Mutating a minibinder against a Rap1a immunity protein domain

The binder covered a patch of helix and loop where lysines and arginines surrounded several hydrophobic side chains. This surface belonged to a Rap1a immunity protein domain-containing protein from Gammaproteobacteria. All structures were predicted, and every binding outcome was computed from them rather than measured.

Target sequence: MTRITSTLLFALLSTSAYAITEAQFESVRALGKLNGTALNCKYIDETRRMKRSLVSTVPKLRVIGEAFDQSTNDAFLEIISNRQPCPSESTLSQQVDHAIQALSTKFAETPTTLLPKP

Starting 88-residue binder: DEEKKIVRKIIIEMAKFMLENAPNEDMRGFFEWFFRTELGDDDLLGLLKVVRKVLKENFSDEQYEKAMKEVEKVVSKEELEEILKKVQ

In silico complex, binder last:
């Protein structure tokens, strides 16, 4: 009657290769939300800065790019649908600084050396 | 202008190398996502700085040198050295 303990222990050993945490995905989505705002408001320097920071920081995995894009698109569509006013570029820039720092912090907590490398 | 044309050639060859030599579909998909819009950006020196960093960090030293040899087929050594000094 000890059927479940052995399987669970071995399963824990095998999964690190896909362990992007929910907190890490939330940091990517938070950046994407700001990117949707920047795109709608045509703050091109901020869109460039965010995407380049993402690319420089994260594991180079399709799912992360997809999460960023999905969050960007969702925010952009919400802003247009609700006719939300644009923040000033300086206000957005401060929010972007914070989101970039949060991204770097969250991905430093799980070293990228645990992921496959070519 | 001429500098932008040279830098664009360098970036395109690096991007081709990264897409052709990505070790799996997840990484190839990430590079496709990245380059889809960035080659139209007018800040090409800043883009080159990021692309070079990604190439160095995600490919072996041997693959990096191979990529740089492919770049030398489309721009002169002198042009490449001049541009690389600007993005250090």
């Amino acid at each position: 009657m000890t059927r479940i303990t052995s399987t669970l222990l071995f399963a824990l050993l095998s999964t690190s290769a896909y362990a992007i945490t929910e907190a890490q995905f939330e940091s990517v989505r938070a950046l994407g939300k700001l990117n949707g705002t920047a795109l709608n408001c045509k703050y091109i320097d901020e869109t460039r800065r965010m995407k380049r920071s993402l690319v420089s920081t994260v594991p180079k995995l399709r799912v992360i790019g997809e999460a960023f894009d999905q969050s960007t698109n969702d925010a952009f569509l919400e802003i247009i649908s609700n006719r939300q006013p644009c923040p000033s570029e300086s206000t957005l820039s401060q929010q972007v600084d914070h989101a970039i720092q949060a991204l770097s912090t969250k991905f430093a907590e799980t070293p990228t050396t645990l992921l496959p490398k070519p | 202008d001429e500098e932008k044309k040279i830098v664009r050639k360098i970036i395109i060859e690096m991007a081709k190398f990264m897409l052709e030599n990505a070790p799996n579909e997840d990484m190839r998909g990430f590079f496709e996502w990245f380059f889809r819009t960035e080659l139209g950006d007018d800040d090409l020196l800043g883009l080159l700085k990021v692309v070079r960093k990604v190439l160095k960090e995600n490919f072996s030293d041997e693959q990096y040198e191979k990529a740089m040899k492919e770049v030398e087929k489309v721009v002169s050594k002198e042009e490449l050295e001049e541009i690389l000094k600007k993005v250090q």

Each variant was made from the incumbent, the best design up to that point.

Met27Gln and Phe31Trp changed two residues of binder helix 2 that rested against target Lys60. In simulations, the variant was predicted to bind more favorably than the starting design, and it became the incumbent. Gln27 only grazed the lysine, while Trp31 lay against it. The larger ring may have covered the lysine's hydrocarbon stem better, but neither mutation was tested alone.

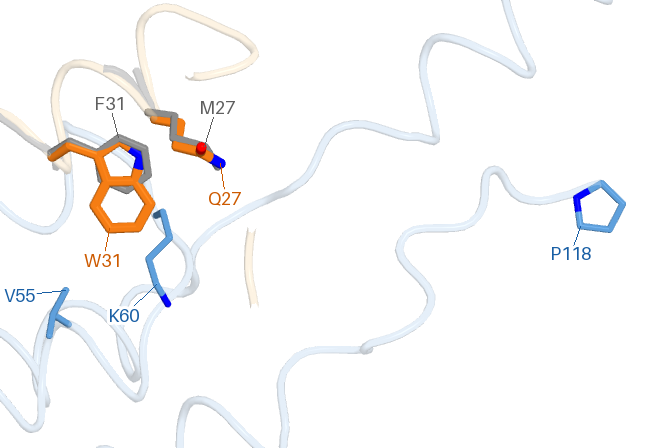
Phe31Trp and Met27Gln near target Val55, Lys60 and Pro118, with old side chains gray, new ones orange and target residues blue. Each close-up shows one of several predicted models, with close polar atoms joined by dashes; only those that persist from model to model count as bonds in the text.

Ile12Lys and Leu19Ile altered helix 1 positions with no stable target contact. Once they were made, the predicted interaction was strengthened, and both were kept. Neither new residue reached the target, and binder Glu38 lost its salt bridge to target Arg52, so the contacts did not explain the gain.

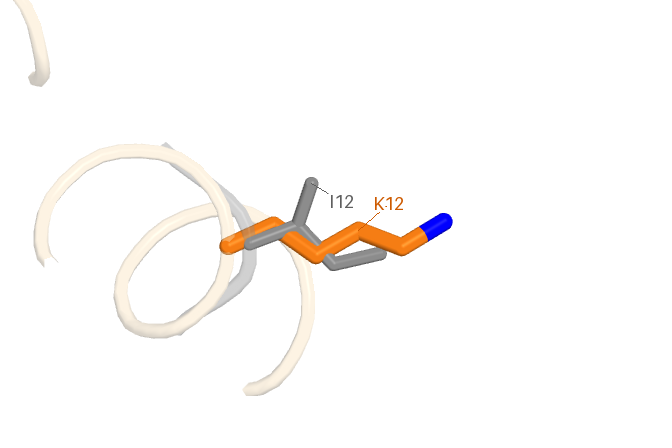
Ile12Lys, with no target residue close enough to draw.

Gly40Asn replaced a helix 2 glycine that lay off the interface. On evaluation, it was predicted to bind as tightly as the incumbent. The asparagine found no partner either and was not kept.

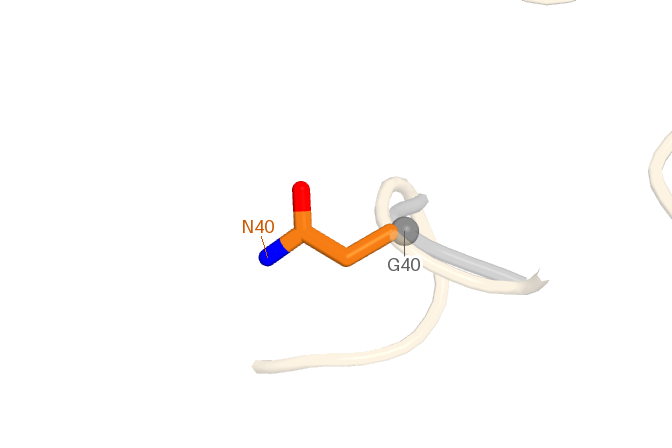
Gly40Asn, with no target residue nearby.

Pro23Asp changed a loop residue without lasting contacts, and Phe34Trp a ring lying on target Lys51 and Val55. The computed verdict was neutral. Trp34 held Val55 but lost Lys51, while binder Trp33 gained contact with Val55, suggesting an even trade.

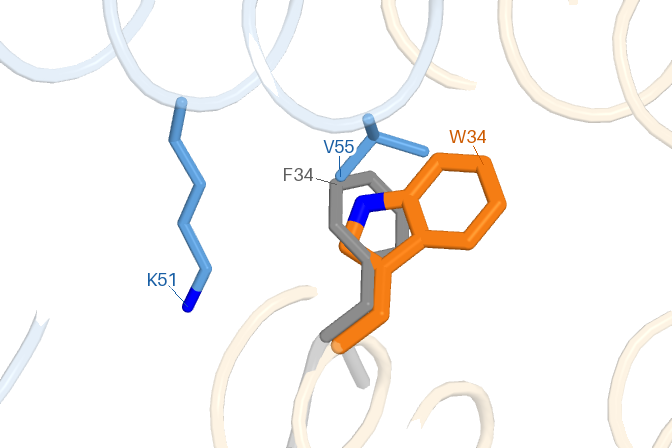
Phe34Trp beside target Lys51 and Val55.

Ile11Val shortened a residue outside the interface, and Val54Ala one that leaned on target Val55. The substitutions enhanced predicted affinity and were carried forward. Ala54 scarcely reached Val55, but binder Trp31 and Val50 now settled against it, and binder Glu38 regained its bridge to target Arg52. The smaller residue may have let its neighbors approach, though Ile11Val could also have contributed.

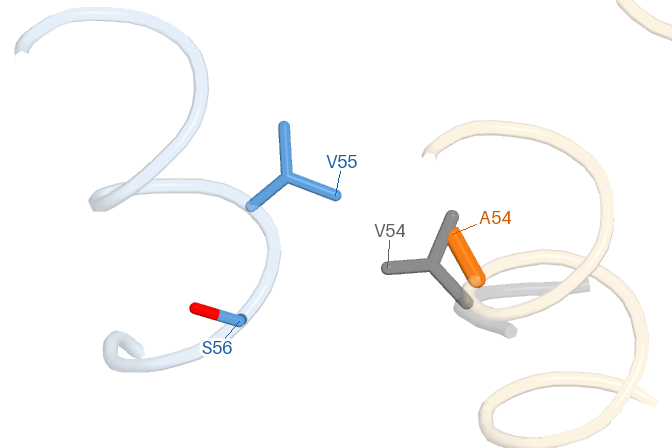
Val54Ala beside target Val55 and Ser56.

Glu38Lys reversed a charge that touched target Lys51 and paired with Arg52, while Asn58Arg replaced a contact with target Lys60. In simulations, the variant was predicted to bind far less favorably than the incumbent. No reliable bound arrangement emerged, so contacts could not be read. Repulsion between the added positive charges and this basic surface was a plausible cause.

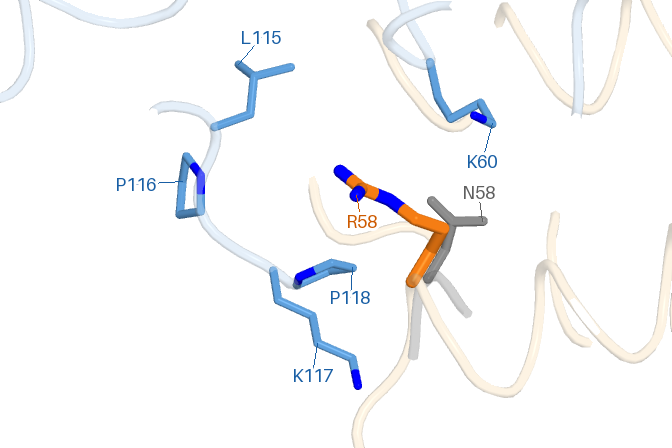
Asn58Arg with target Lys60 and Leu115 through Pro118.

Glu38Thr and Asp43His removed two acids that each formed a salt bridge with target Arg52. Once they were made, the modelled interaction was undermined. Thr38 only brushed target Lys51. His43 retained the aspartate's contact with target Arg48 and its backbone hydrogen bond to Arg52, but both bridges were gone, which probably cost electrostatic attraction.

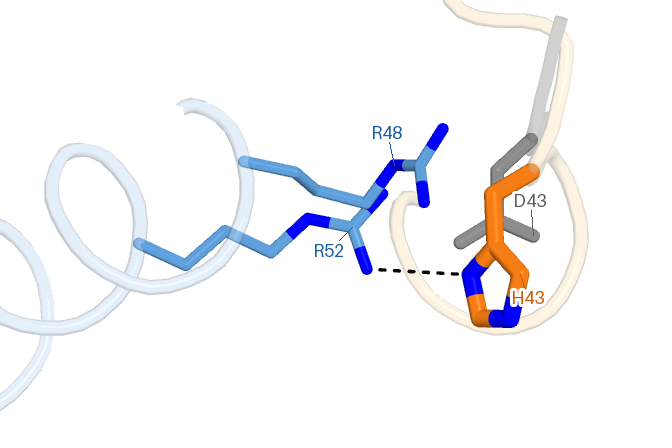
Asp43His beside target Arg48 and Arg52.

Arg52His and Lys53Gln changed two residues of the binder's own helix 3, neither in steady contact with the target. The resulting binder was predicted to be as tight as the incumbent. Both new side chains stayed off the interface, which likely explained the tolerance.

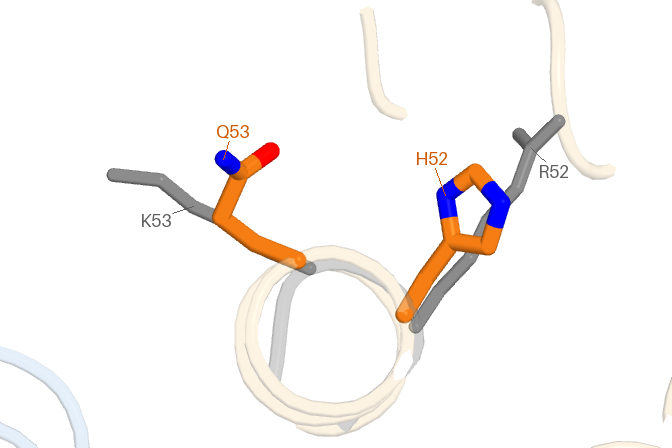
Binder mutations Arg52His and Lys53Gln, with no target residue nearby.

Ile83Leu exchanged similar side chains in helix 5, away from the target. It was scored, and the prediction was neutral. Leu83 likewise made no contact, and the incumbent stood.

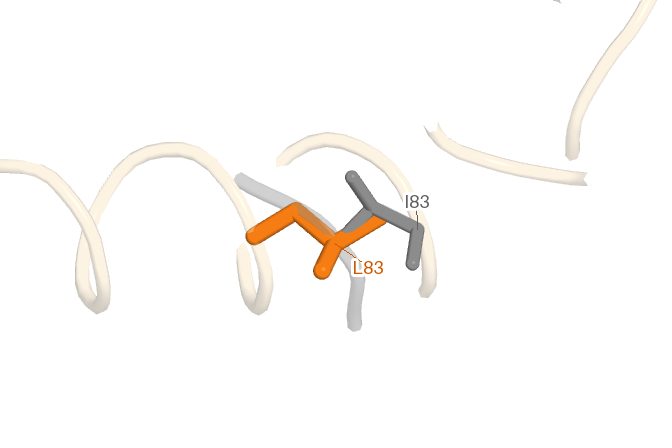
Ile83Leu, with no target residue in range.

Glu38Ala removed the acid beside target Lys51 and Arg52, and Ser60Glu changed a loop residue that skimmed target Pro118. The substitutions were neutral for predicted affinity. Neither new residue engaged the target. The Glu38 salt bridge therefore seemed dispensable, unless the added charge of Glu60 compensated from a distance.

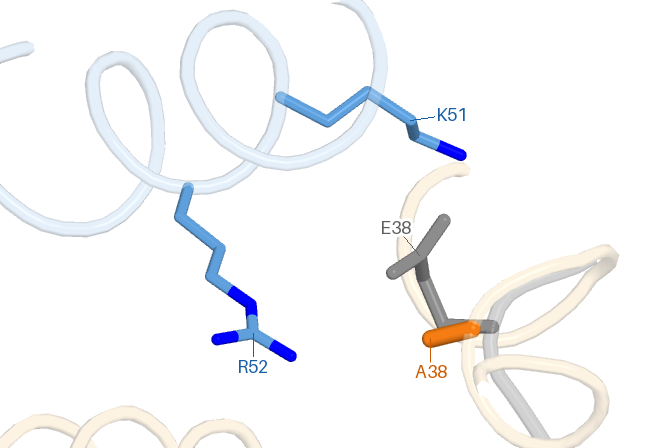
Glu38Ala near target Lys51 and Arg52.

Phe30Tyr added a hydroxyl to a ring nestled among target Val55, Val58, Lys60 and Leu61, and Glu38Lys replaced the acid paired with target Arg52. From the simulations, this variant was expected to bind far less favorably than the incumbent. Tyr30 kept those neighbors and hydrogen-bonded to the Val55 backbone, while Lys38 had no stable partner. Since alanine had been tolerated there, repulsion of the lysine seemed likely, although burying the hydroxyl might also have been costly.

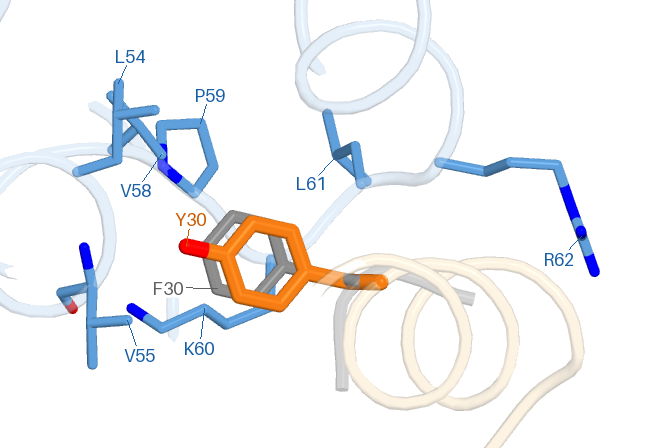
Phe30Tyr among target Val55, Val58, Lys60 and Leu61.

Gly29Pro replaced a helix 2 glycine that lightly touched target Arg62, and Glu38Gln neutralized the acid facing target Arg52. With both in place, the predicted interaction was severely undermined. Pro29 pressed on Arg62 and Gln38 hydrogen-bonded to Arg52, but binder Trp33 lost its hydrogen bond to the backbone of target Gly65. Proline, which lacks a backbone amide hydrogen, may have distorted the main binding helix.

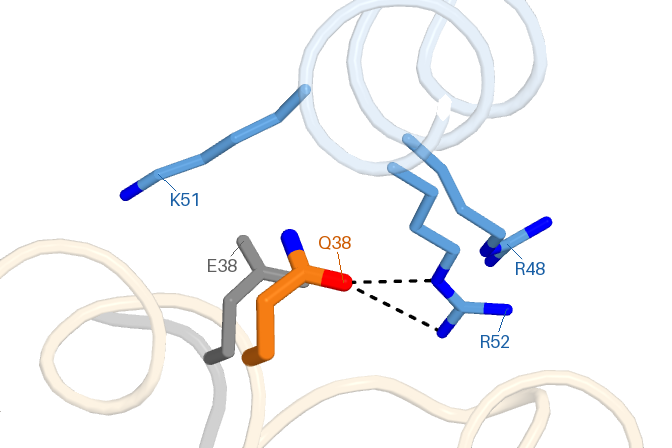
Glu38Gln near target Arg48, Lys51 and Arg52.

Lys56Glu reversed a helix 3 charge that had no target partner. On evaluation, the variant was predicted to be as tight a binder as the incumbent. Glu56 also stayed clear of the target, suggesting that extra negative charge did little at that distance.

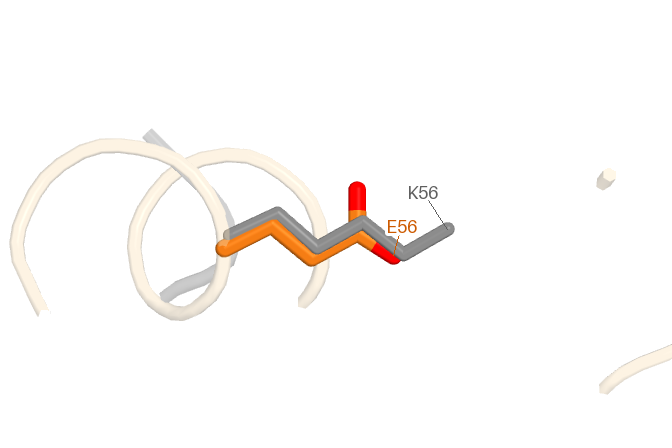
Lys56Glu, with no target residue nearby.

Arg36Lys changed a residue in marginal contact with target Asp69, and Asp41Gln removed an acid bridging target Arg48 and Arg52. The computed verdict was neutral. Lys36 made no lasting contact, Gln41 lay against Arg48, and binder Leu47 now met Arg52. That packing may have offset the lost bridges.

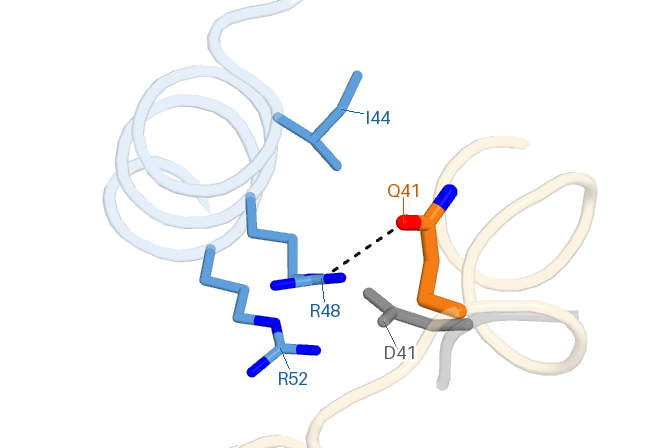
Asp41Gln near target Ile44, Arg48 and Arg52.

Trp33Thr removed a ring that touched target Lys51, Leu54, Gly65, Phe68 and Asp69, and Glu38Leu removed the bridge to target Arg52. The substitutions greatly reduced predicted affinity. Thr33 reached only target Gly65 and Glu66, and Leu38 hardly met Lys51. The binder shifted, and its Asp41 lost both salt bridges. Threonine was probably too small to anchor the helix, though its effect was not isolated.

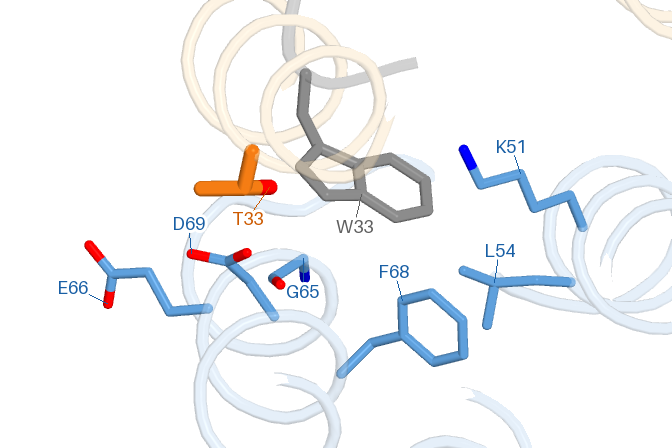
Trp33Thr among target Lys51, Leu54, Gly65, Glu66, Phe68 and Asp69.

Leu44Gln put a polar side chain at a helix 3 position without steady target contact. In simulations, the variant was predicted to bind more favorably, and it became the incumbent. Gln44 stayed off the target, but binder Leu47 came to rest on target Arg52, and binder Arg28 approached the like-charged target Arg62. Any benefit appeared indirect, perhaps through a small adjustment of helix 3.

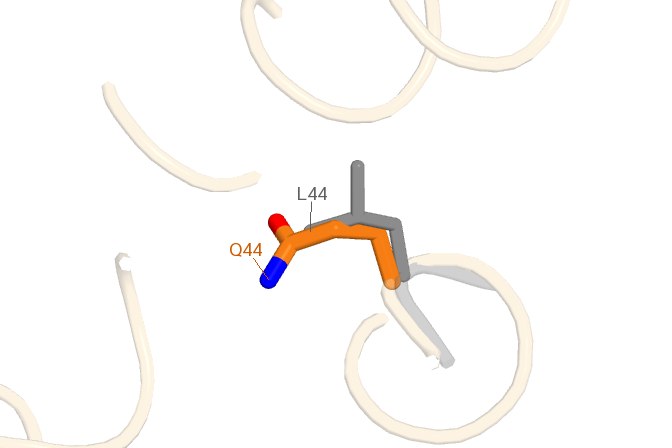
Leu44Gln, with no target residue in range.

Asp26Glu lengthened a residue that touched target Leu61 and shared a backbone hydrogen bond with Arg62, while Asp43Phe replaced the acid against target Arg48 and Arg52. Once they were made, the computed interaction was sharply weakened. Glu26 kept its contacts and added a hydrogen bond, whereas Phe43 lost contact altogether and binder Asp41 lost its bridge to Arg52. Disruption of the acidic loop seemed the likelier cause.

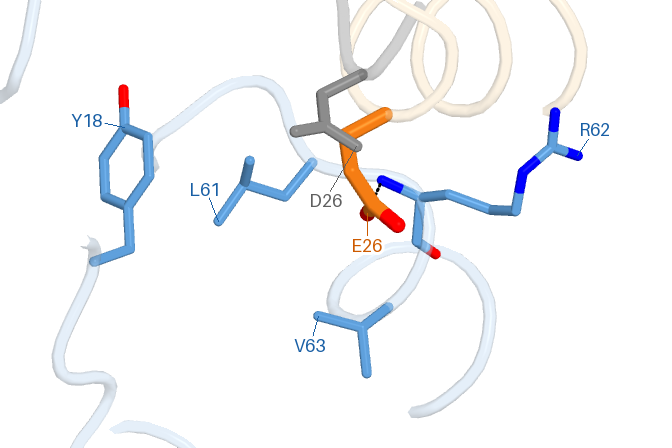
Asp26Glu near target Tyr18, Leu61, Arg62 and Val63.

Glu32Lys reversed a charge paired with target Arg62, and Leu47Phe enlarged a residue resting on target Arg52. On evaluation, the variant was predicted to be a far looser binder than the incumbent. Lys32 had no partner, Phe47 only grazed Arg52, and binder Trp31 left target Val55. Charge repulsion and a poorly fitting ring could each have contributed.

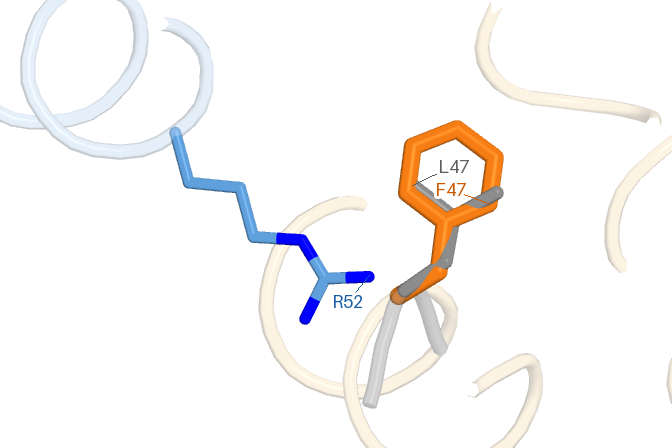
Leu47Phe beside target Arg52.

The best design overall was the Leu44Gln variant, which also carried Ile11Val, Ile12Lys, Leu19Ile, Met27Gln, Phe31Trp and Val54Ala. It was predicted to bind far better than the start, with a confidently modelled interface.

Final sequence: DEEKKIVRKIVKEMAKFMIENAPNEDQRGFWEWFFRTELGDDDQLGLLKVVRKALKENFSDEQYEKAMKEVEKVVSKEELEEILKKVQ

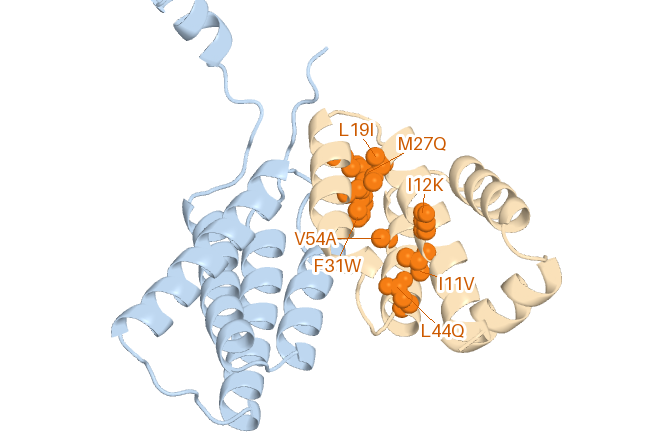
The whole final complex, with the target pale blue, the binder pale orange and side chains that differ from the start as orange spheres.

The predictions favored an aromatic face on binder helix 2. Phe30 lay among target Val55, Val58, Lys60 and Leu61, while Trp31 and Phe34 also covered Val55. Binder Trp33 spanned target Leu54 and Phe68 and hydrogen-bonded to Gly65 and Asp69. On helix 3, the favored design had a small Ala54, an aliphatic Leu47 and a polar Gln44, the only gain traced to a single mutation.

Around that core, the predictions favored acids facing the target's arginines, especially binder Asp43 at target Arg48 and Arg52, and binder Glu32 at target Arg62. The acids at binder positions 38 and 41 appeared more replaceable. Although the evidence came from paired mutations, the predictions argued against lysine at binder position 32 or 38, proline at 29, a small residue at 33 and loss of the acid at 43.